Interviewer: The target is a phage gp6-like head-tail connector protein from Bacillales: MEPSIALRTRLRRLLNEVIPAGGTEANTNFTDAELDLILTESVDLNAAASTGWLEKAGLLEGEIESYTTGNESYDLTSLKDKLNHAMVMANKYAEMSAAAAAKTASGVMLRVCPPKVL

The starting binder is a nanobody: QVQLQESGGGLVQAGGSLRLSCAASGRTSGTYSMGWFRQAPGKEREFVAAIRLLYDVPYDADSVKGRFAISRDNAKNTVYLQMNSLKPEDTAVYYCAAIVGAKGFDDPDKAKYWGQGTQVTVSS

The predicted pose of the binder on its target:
Amino acid sequence: MEPSIALRTRLRRLLNEVIPAGGTEANTNFTDAELDLILTESVDLNAAASTGWLEKAGLLEGEIESYTTGNESYDLTSLKDKLNHAMVMANKYAEMSAAAAAKTASGVMLRVCPPKVL
Amino acid sequence: QVQLQESGGGLVQAGGSLRLSCAASGRTSGTYSMGWFRQAPGKEREFVAAIRLLYDVPYDADSVKGRFAISRDNAKNTVYLQMNSLKPEDTAVYYCAAIVGAKGFDDPDKAKYWGQGTQVTVSS
Repeated sequence: MEPSIALRTRLRRLLNEVIPAGGTEANTNFTDAELDLILTESVDLNAAASTGWLEKAGLLEGEIESYTTGNESYDLTSLKDKLNHAMVMANKYAEMSAAAAAKTASGVMLRVCPPKVL
Repeated sequence: QVQLQESGGGLVQAGGSLRLSCAASGRTSGTYSMGWFRQAPGKEREFVAAIRLLYDVPYDADSVKGRFAISRDNAKNTVYLQMNSLKPEDTAVYYCAAIVGAKGFDDPDKAKYWGQGTQVTVSS
């Protein structure tokens, strides 16, 4: 889809990545340019949100791996809970995108007759 | 464990150019950005530029915007800093850094891995 400031702002809210007051995009997990790339490659906003939550899960996996040097195993419970939450959110938005596509495809197919049999 | 090796520093006249390299080795999983910080004598370490590894999106500090360009060689796990129109104020030790996670790519306190540093000296 075509990125815009309005769509980027909405995507930040869906990802819990709102830039804090007095802050910059560096205080969040995504730069504006990265969110515009996600929007460009996504069919709708729910698909973009699903992708963003998957990226956040990937960041958390990387953090967990960086702590597996043996000294900090107890901190991993919170990170694993956040990882599970990110995966749940990614799946939720993927389902919402698929449901919207199914409604559009069903409506389009109902309005447009099946391909003619030659 | 990530090891970072800088190269390409040296002495150059004002208006000249240098290209710094930072080769990363070891396990890089969980590293989301690599970048450059610099420290002049008597000053705090400051952000210069970073590249976001997933999409190779560059980000430059205002003080070097339009003069410096960060880039990445995807095949070699190497990050470059092209420094053009160098000024005496750019004289510093330049450090390559790697940040785990995506937040704070411009904050030296968030970097987990550091190179040894390479001296850049810009003469009048």

Where does it sit?

Designer: On an acidic stretch of helices and loops, roughly E25 to Y67. Every structure and binding change here is computed, not measured. Numbering is sequential along each chain, not by an antibody scheme. Names like E25 always mean target residues; binder residues go by position.

Interviewer: How does G to N at position 30, R to K at 52 and A to G at 102 rank against the start?

Designer: Position 30 grazes G62, and 102 contacts N29 and L59. Arginine 52 touches T31, salt-bridges E34 and hydrogen-bonds N29's backbone. Predicted binding is about equal, so the start remains the current lead. Lysine keeps both polar links, suggesting it can substitute, while 30 and 102 make little contact.

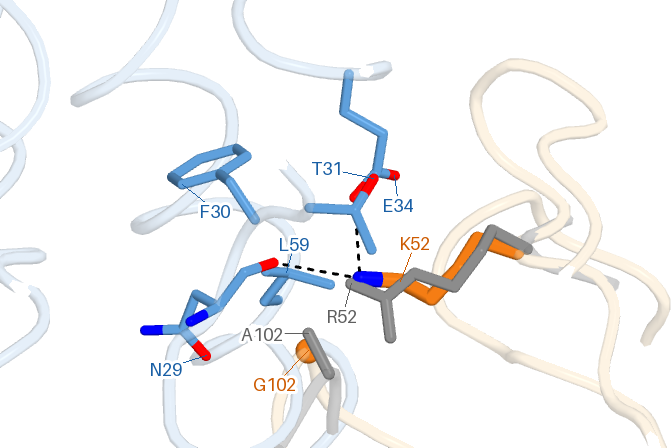
R to K at 52 and A to G at 102, with old side chains gray, new ones orange and target residues, including N29 and E34, blue. The close-ups each come from a single predicted structure, whose polar contacts are dashed; the text follows the consensus of the predictions, so the two can differ.

Interviewer: Does Y to W at position 32, Y to F at 55 and K to L at 103 make a poorer binder in the model?

Designer: Position 32 touches L59, and 103 lies along N27 to N29. Tyrosine 55 contacts E34, L37 and I38 and hydrogen-bonds E55. The prediction is far poorer, with no reliable placement. Phenylalanine lacks the hydroxyl for E55, but any of the swaps could be responsible.

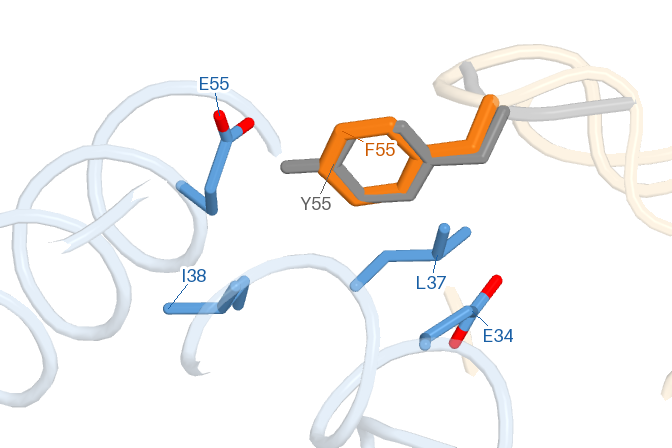
Y to F at 55, near E34, L37, I38 and E55.

Interviewer: Is S to T at position 29, A to S at 102 and F to I at 105 expected to give a stronger partner?

Designer: Serine 29 hydrogen-bonds E65, 102 meets N29 and L59, and 105 rests against A26 and T31. The model gives a weaker one. Threonine keeps E65, but the other two only skim the target, so lost packing may explain it.

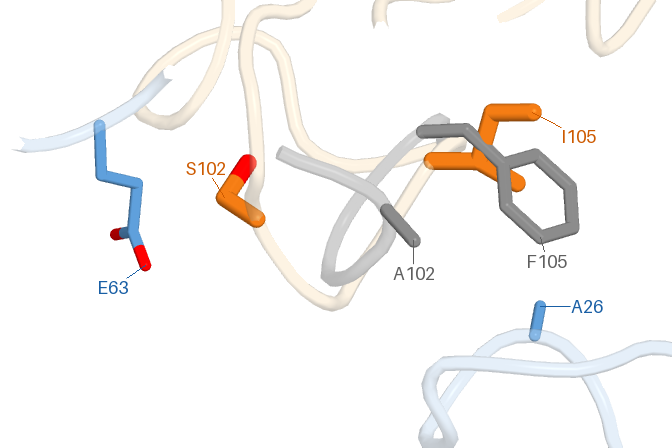
A to S at 102 and F to I at 105, with A26 and E63, the old binder overlaid on the new pose.

Interviewer: Would you expect K to R at position 103, F to I at 105 and K to S at 112 to loosen the hold?

Designer: Positions 103 and 105 cover much of A26 to T31, and 112 hydrogen-bonds S66's backbone. The predicted hold loosens greatly. No dependable pose emerges, so contacts can't say why.

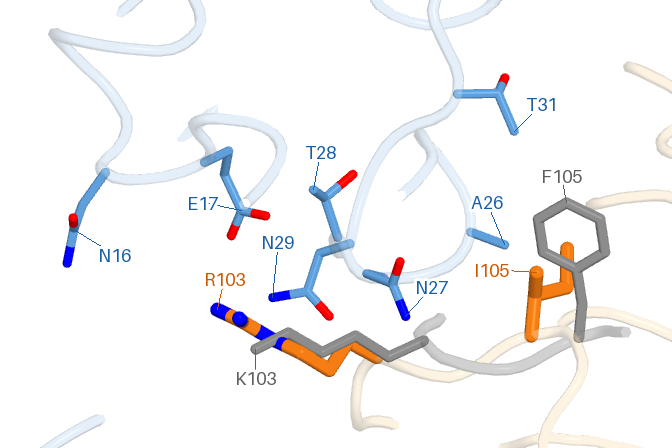
K to R at 103 and F to I at 105, around A26 to N29 and T31.

Interviewer: Is predicted binding weaker or stronger with G to R at position 30, P to T at 58 and F to Y at 105?

Designer: Position 30 brushes G62, 58 has no steady partner, and 105 meets A26 and T31. Weaker, the model suggests. Arginine gains a salt bridge to E65 and 58 stays uninvolved, but 105 loses T31 and valine 57 loses E34. Those losses may outweigh the gain.

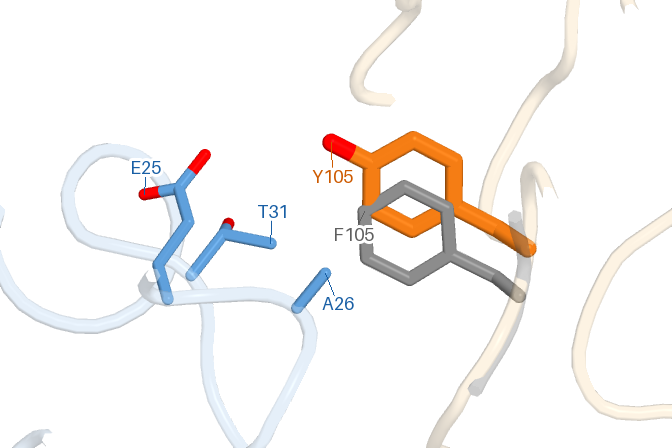
F to Y at 105, beside E25, A26 and T31.

Interviewer: What happens with R to A at position 52, V to A at 100 and D to T at 106?

Designer: Arginine 52 holds N29, T31 and E34, 100 touches S66, and 106 grazes A26. Predicted binding deteriorates sharply, leaving no trustworthy pose. Alanine cannot pair with E34, a plausible but unisolated cause.

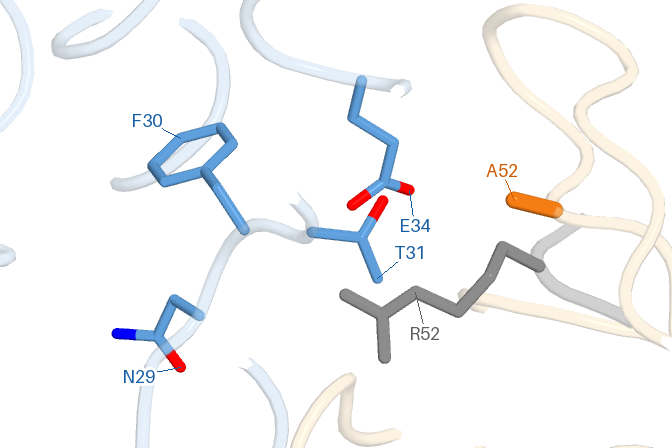
R to A at 52, near N29, T31 and E34.

Interviewer: How does S to R at position 29, K to R at 103 and D to Y at 106 compare with the current lead?

Designer: Position 29 hydrogen-bonds E65, 103 follows N27 to N29, and 106 just reaches A26. The lead is predicted to bind far more strongly. The mutant has no settled placement; apparently added positive charge isn't enough, even on an acidic surface.

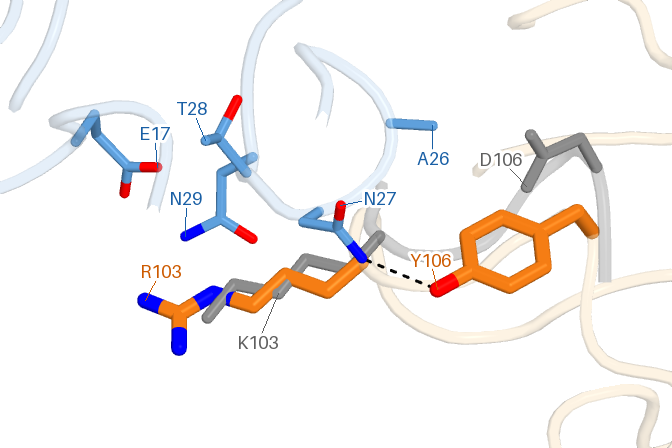
K to R at 103 and D to Y at 106, around A26 to N29.

Interviewer: Is the mutant with R to K at position 52 and Y to R at 55 modelled as a poorer binder?

Designer: Position 52 links N29 and E34, while tyrosine 55 lies against E34, L37 and I38 and hydrogen-bonds E55. No, it is predicted to bind better, and becomes the current lead. Lysine preserves both links. Arginine 55 still covers L37 and I38 and now salt-bridges E41 and E55. A long chain with a charged tip probably suits this greasy patch edged with acids, though neither swap appears alone.

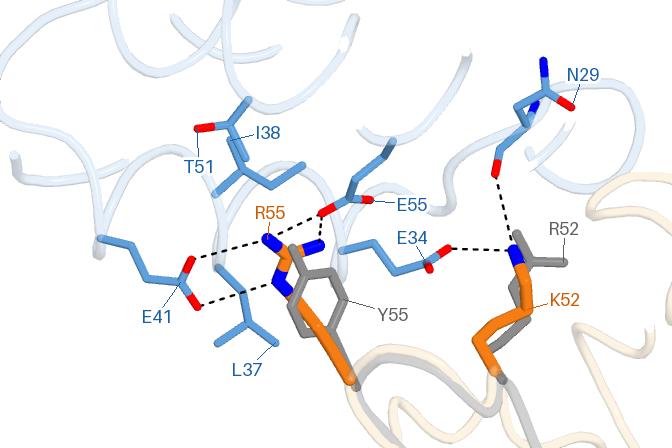
Y to R at 55 and R to K at 52, with E34, L37, I38, E41 and E55.

Interviewer: Is the target expected to get a stronger partner from Y to N at position 32, L to R at 54 and G to F at 101?

Designer: Tyrosine 32 touches L59 and hydrogen-bonds G58's backbone, leucine 54 leans on E55, and 101 has no lasting contact. Yes, stronger by prediction, and all three carry forward. Arginine salt-bridges E55 and phenylalanine reaches E63, while asparagine hardly meets L59. The new charge pair and packing plausibly outweigh that retreat.

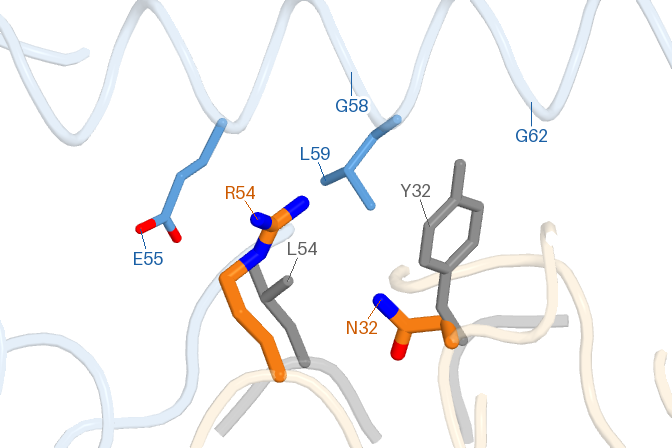
Y to N at 32 and L to R at 54, near E55, G58 and L59.

Interviewer: Would you expect F to L at position 101 and G to I at 104 to loosen the grip?

Designer: Position 101 contacts E63, and glycine 104 makes a backbone hydrogen bond with A26. Yes, the modelled grip loosens greatly. Leucine still meets E63, but the A26 bond disappears. Branched isoleucine may distort the loop.

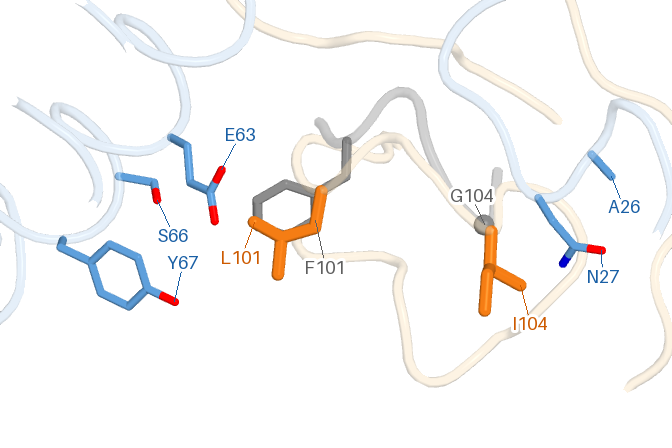
G to I at 104 and F to L at 101, with A26, N27 and E63.

Interviewer: Would Y to R at position 59, F to L at 101 and F to S at 105 make predicted binding weaker or stronger?

Designer: Those rings contact E25, E63, and A26 with T31, respectively. Much weaker, in the prediction. Leucine retains E63, but 59 and 105 both let go, suggesting this edge favors aromatic packing.

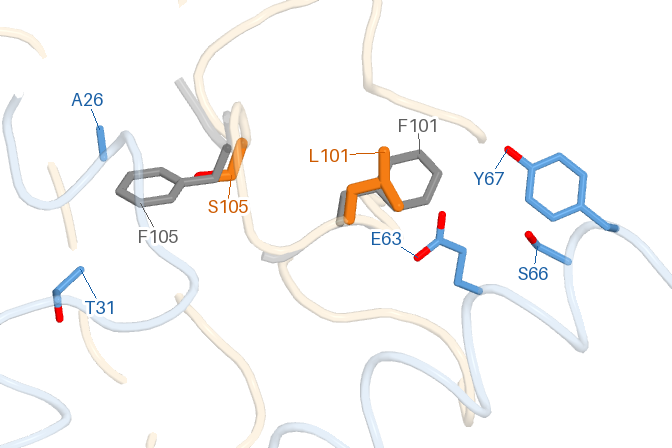
F to L at 101 and F to S at 105, with A26, T31 and E63.

Interviewer: What becomes of binding with V to I at position 57, F to V at 101 and G to S at 104?

Designer: Valine 57 touches A33 and E34, 101 meets E63, and 104 bonds to A26. Computed binding falls steeply. Position 57 loses A33 and 101 scarcely reaches E63, yet serine keeps the backbone bond. These modest changes don't fully explain the drop.

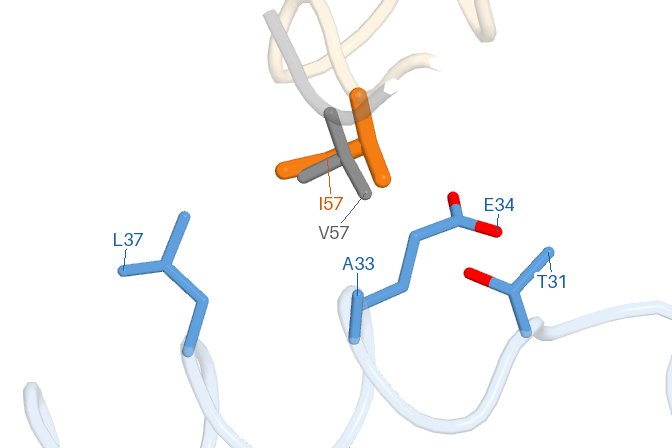
V to I at 57, near A33, E34 and L37.

Interviewer: Which is predicted to bind more strongly, the current lead or R to K at position 55 with K to R at 103?

Designer: Arginine 55 spans L37, I38, E41 and E55, and 103 touches T28 and N29. The lead, by a wide predicted margin. The mutant docks differently, with 55 at S66 and 103 bonding to E61. Both swaps conserve charge, so side-chain shape probably matters too.

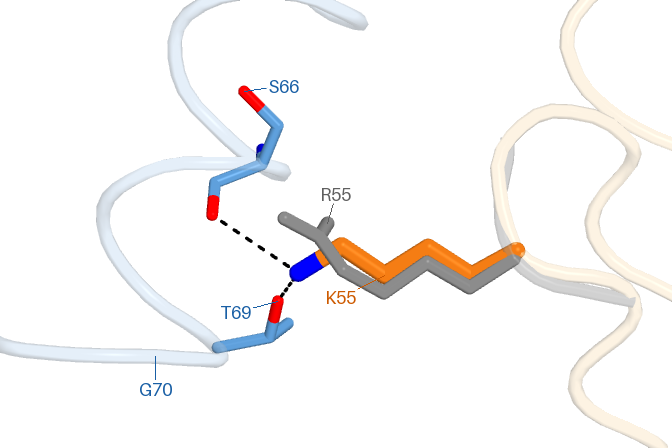
R to K at 55, near S66, T69 and G70, the old binder overlaid on the new pose.

Interviewer: Is the binder expected to be poorer with K to Y at position 52, R to F at 54 and F to P at 101?

Designer: Positions 52 and 54 salt-bridge E34 and E55, respectively, and 101 contacts E63. Yes, it is modelled as far poorer, without a credible pose. Neutral rings can't replace those charge pairs, and proline may constrain CDR3.

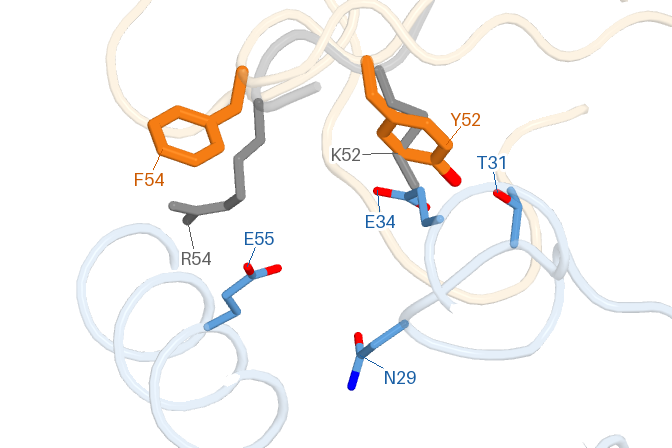
K to Y at 52 and R to F at 54, near E34 and E55, the mutant overlaid on the earlier pose.

Interviewer: Could T to I at position 31, I to Y at 99 and A to G at 102 make a stronger partner in the model?

Designer: Positions 31 and 99 have no steady contacts, and alanine 102 sits against N29 and L59. Yes, a far stronger one is predicted, and it becomes the current lead. The pose shifts. Glycine 102, asparagine 32 and lysine 52 all hydrogen-bond N29, while 103 releases T28 and N29. Phenylalanine 101 leaves E63 for N29, K56, L59 and L60.

Isoleucine 31 only brushes L59 and tyrosine 99 has no stable partner, so any contribution is probably indirect, perhaps through loop shape. Glycine 102 also appears in the earlier level mutant, so it can't take sole credit.

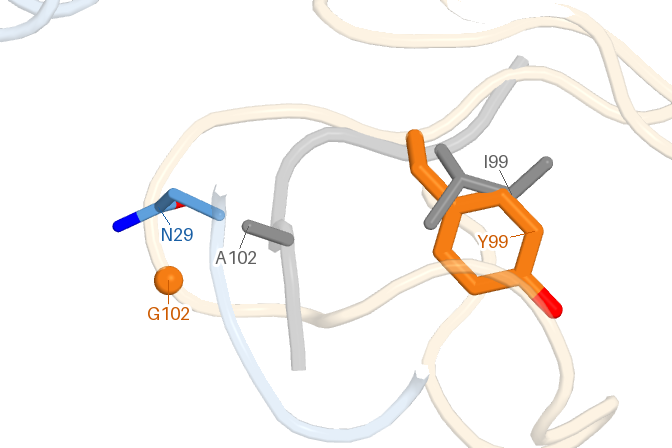
A to G at 102 and I to Y at 99, with N29, the old binder overlaid on the new pose.

Interviewer: Would you expect N to T at position 32 and K to Q at 52 to slacken the hold?

Designer: Both hydrogen-bond N29's backbone; 32 also touches L59, while 52 touches T31 and salt-bridges E34. Yes, the expected hold is far looser, with no convincing placement. Glutamine lacks the charge for E34, and threonine may not reach N29.

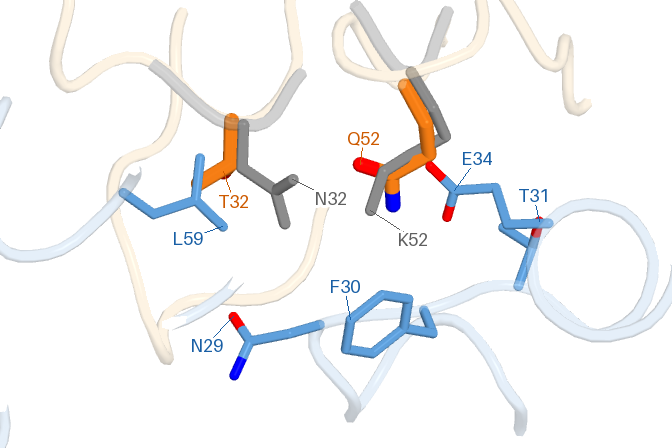
K to Q at 52 and N to T at 32, near N29, E34 and L59.

Interviewer: Is computed binding weaker or stronger with N to D at position 32, K to N at 52 and K to I at 112?

Designer: Positions 32 and 52 share N29, with 52 also pairing with E34, and 112 hydrogen-bonds Y67. Far weaker, the model says. In a different pose, aspartate pairs with K82, asparagine moves to A26 through T28, and 112 disengages. Removing two positive charges and adding a negative one probably suits this acidic site badly.

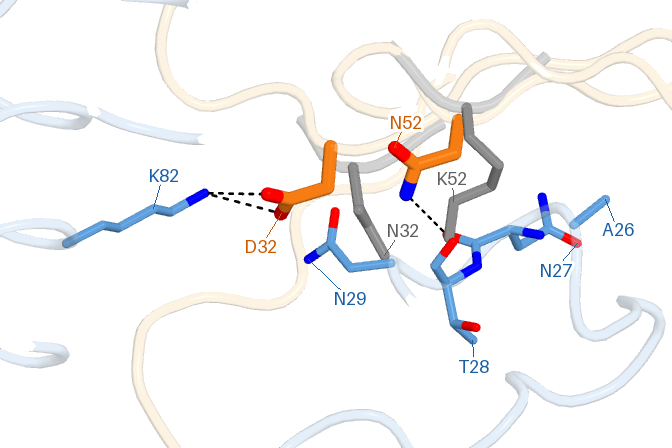
K to N at 52 and N to D at 32, with A26 to N29 and K82, the old binder overlaid on the new pose.

Interviewer: Which design comes out best overall?

Designer: The one carrying isoleucine 31, asparagine 32, lysine 52, arginines 54 and 55, tyrosine 99, phenylalanine 101 and glycine 102. It is predicted to bind far better than the start.

Its sequence is: QVQLQESGGGLVQAGGSLRLSCAASGRTSGINSMGWFRQAPGKEREFVAAIKLRRDVPYDADSVKGRFAISRDNAKNTVYLQMNSLKPEDTAVYYCAAYVFGKGFDDPDKAKYWGQGTQVTVSS

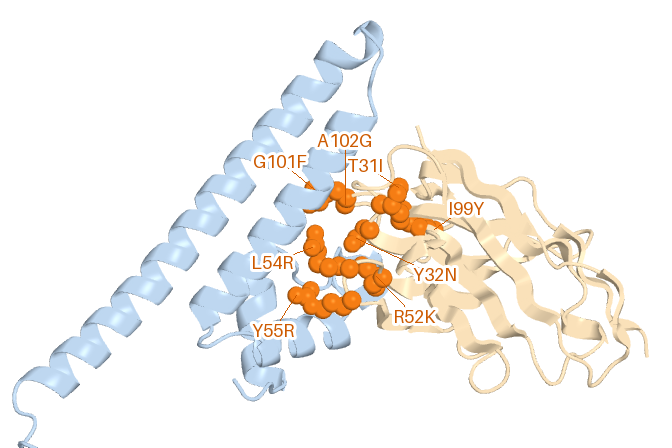
The final complex, target pale blue and binder pale orange, with side chains that differ from the start as orange spheres.

Interviewer: What does this target want from a binder?

Designer: The predictions favor well-placed positive charges in CDR2: lysine or arginine at 52 for E34, arginine at 54 for E55, and arginine at 55 lying across L37 and I38 toward E41 and E55. They favor hydrogen bonds to N29 from asparagine 32, position 52 and the backbone of glycine 102. Rings supply packing, with 101 against L59 and L60, and 59 and 105 around E25 and A26.

They disfavor mutants that neutralize 52, replace phenylalanine 105 or glycine 104, or put arginine at 103. Those swaps always come with others, so each warning is an inference.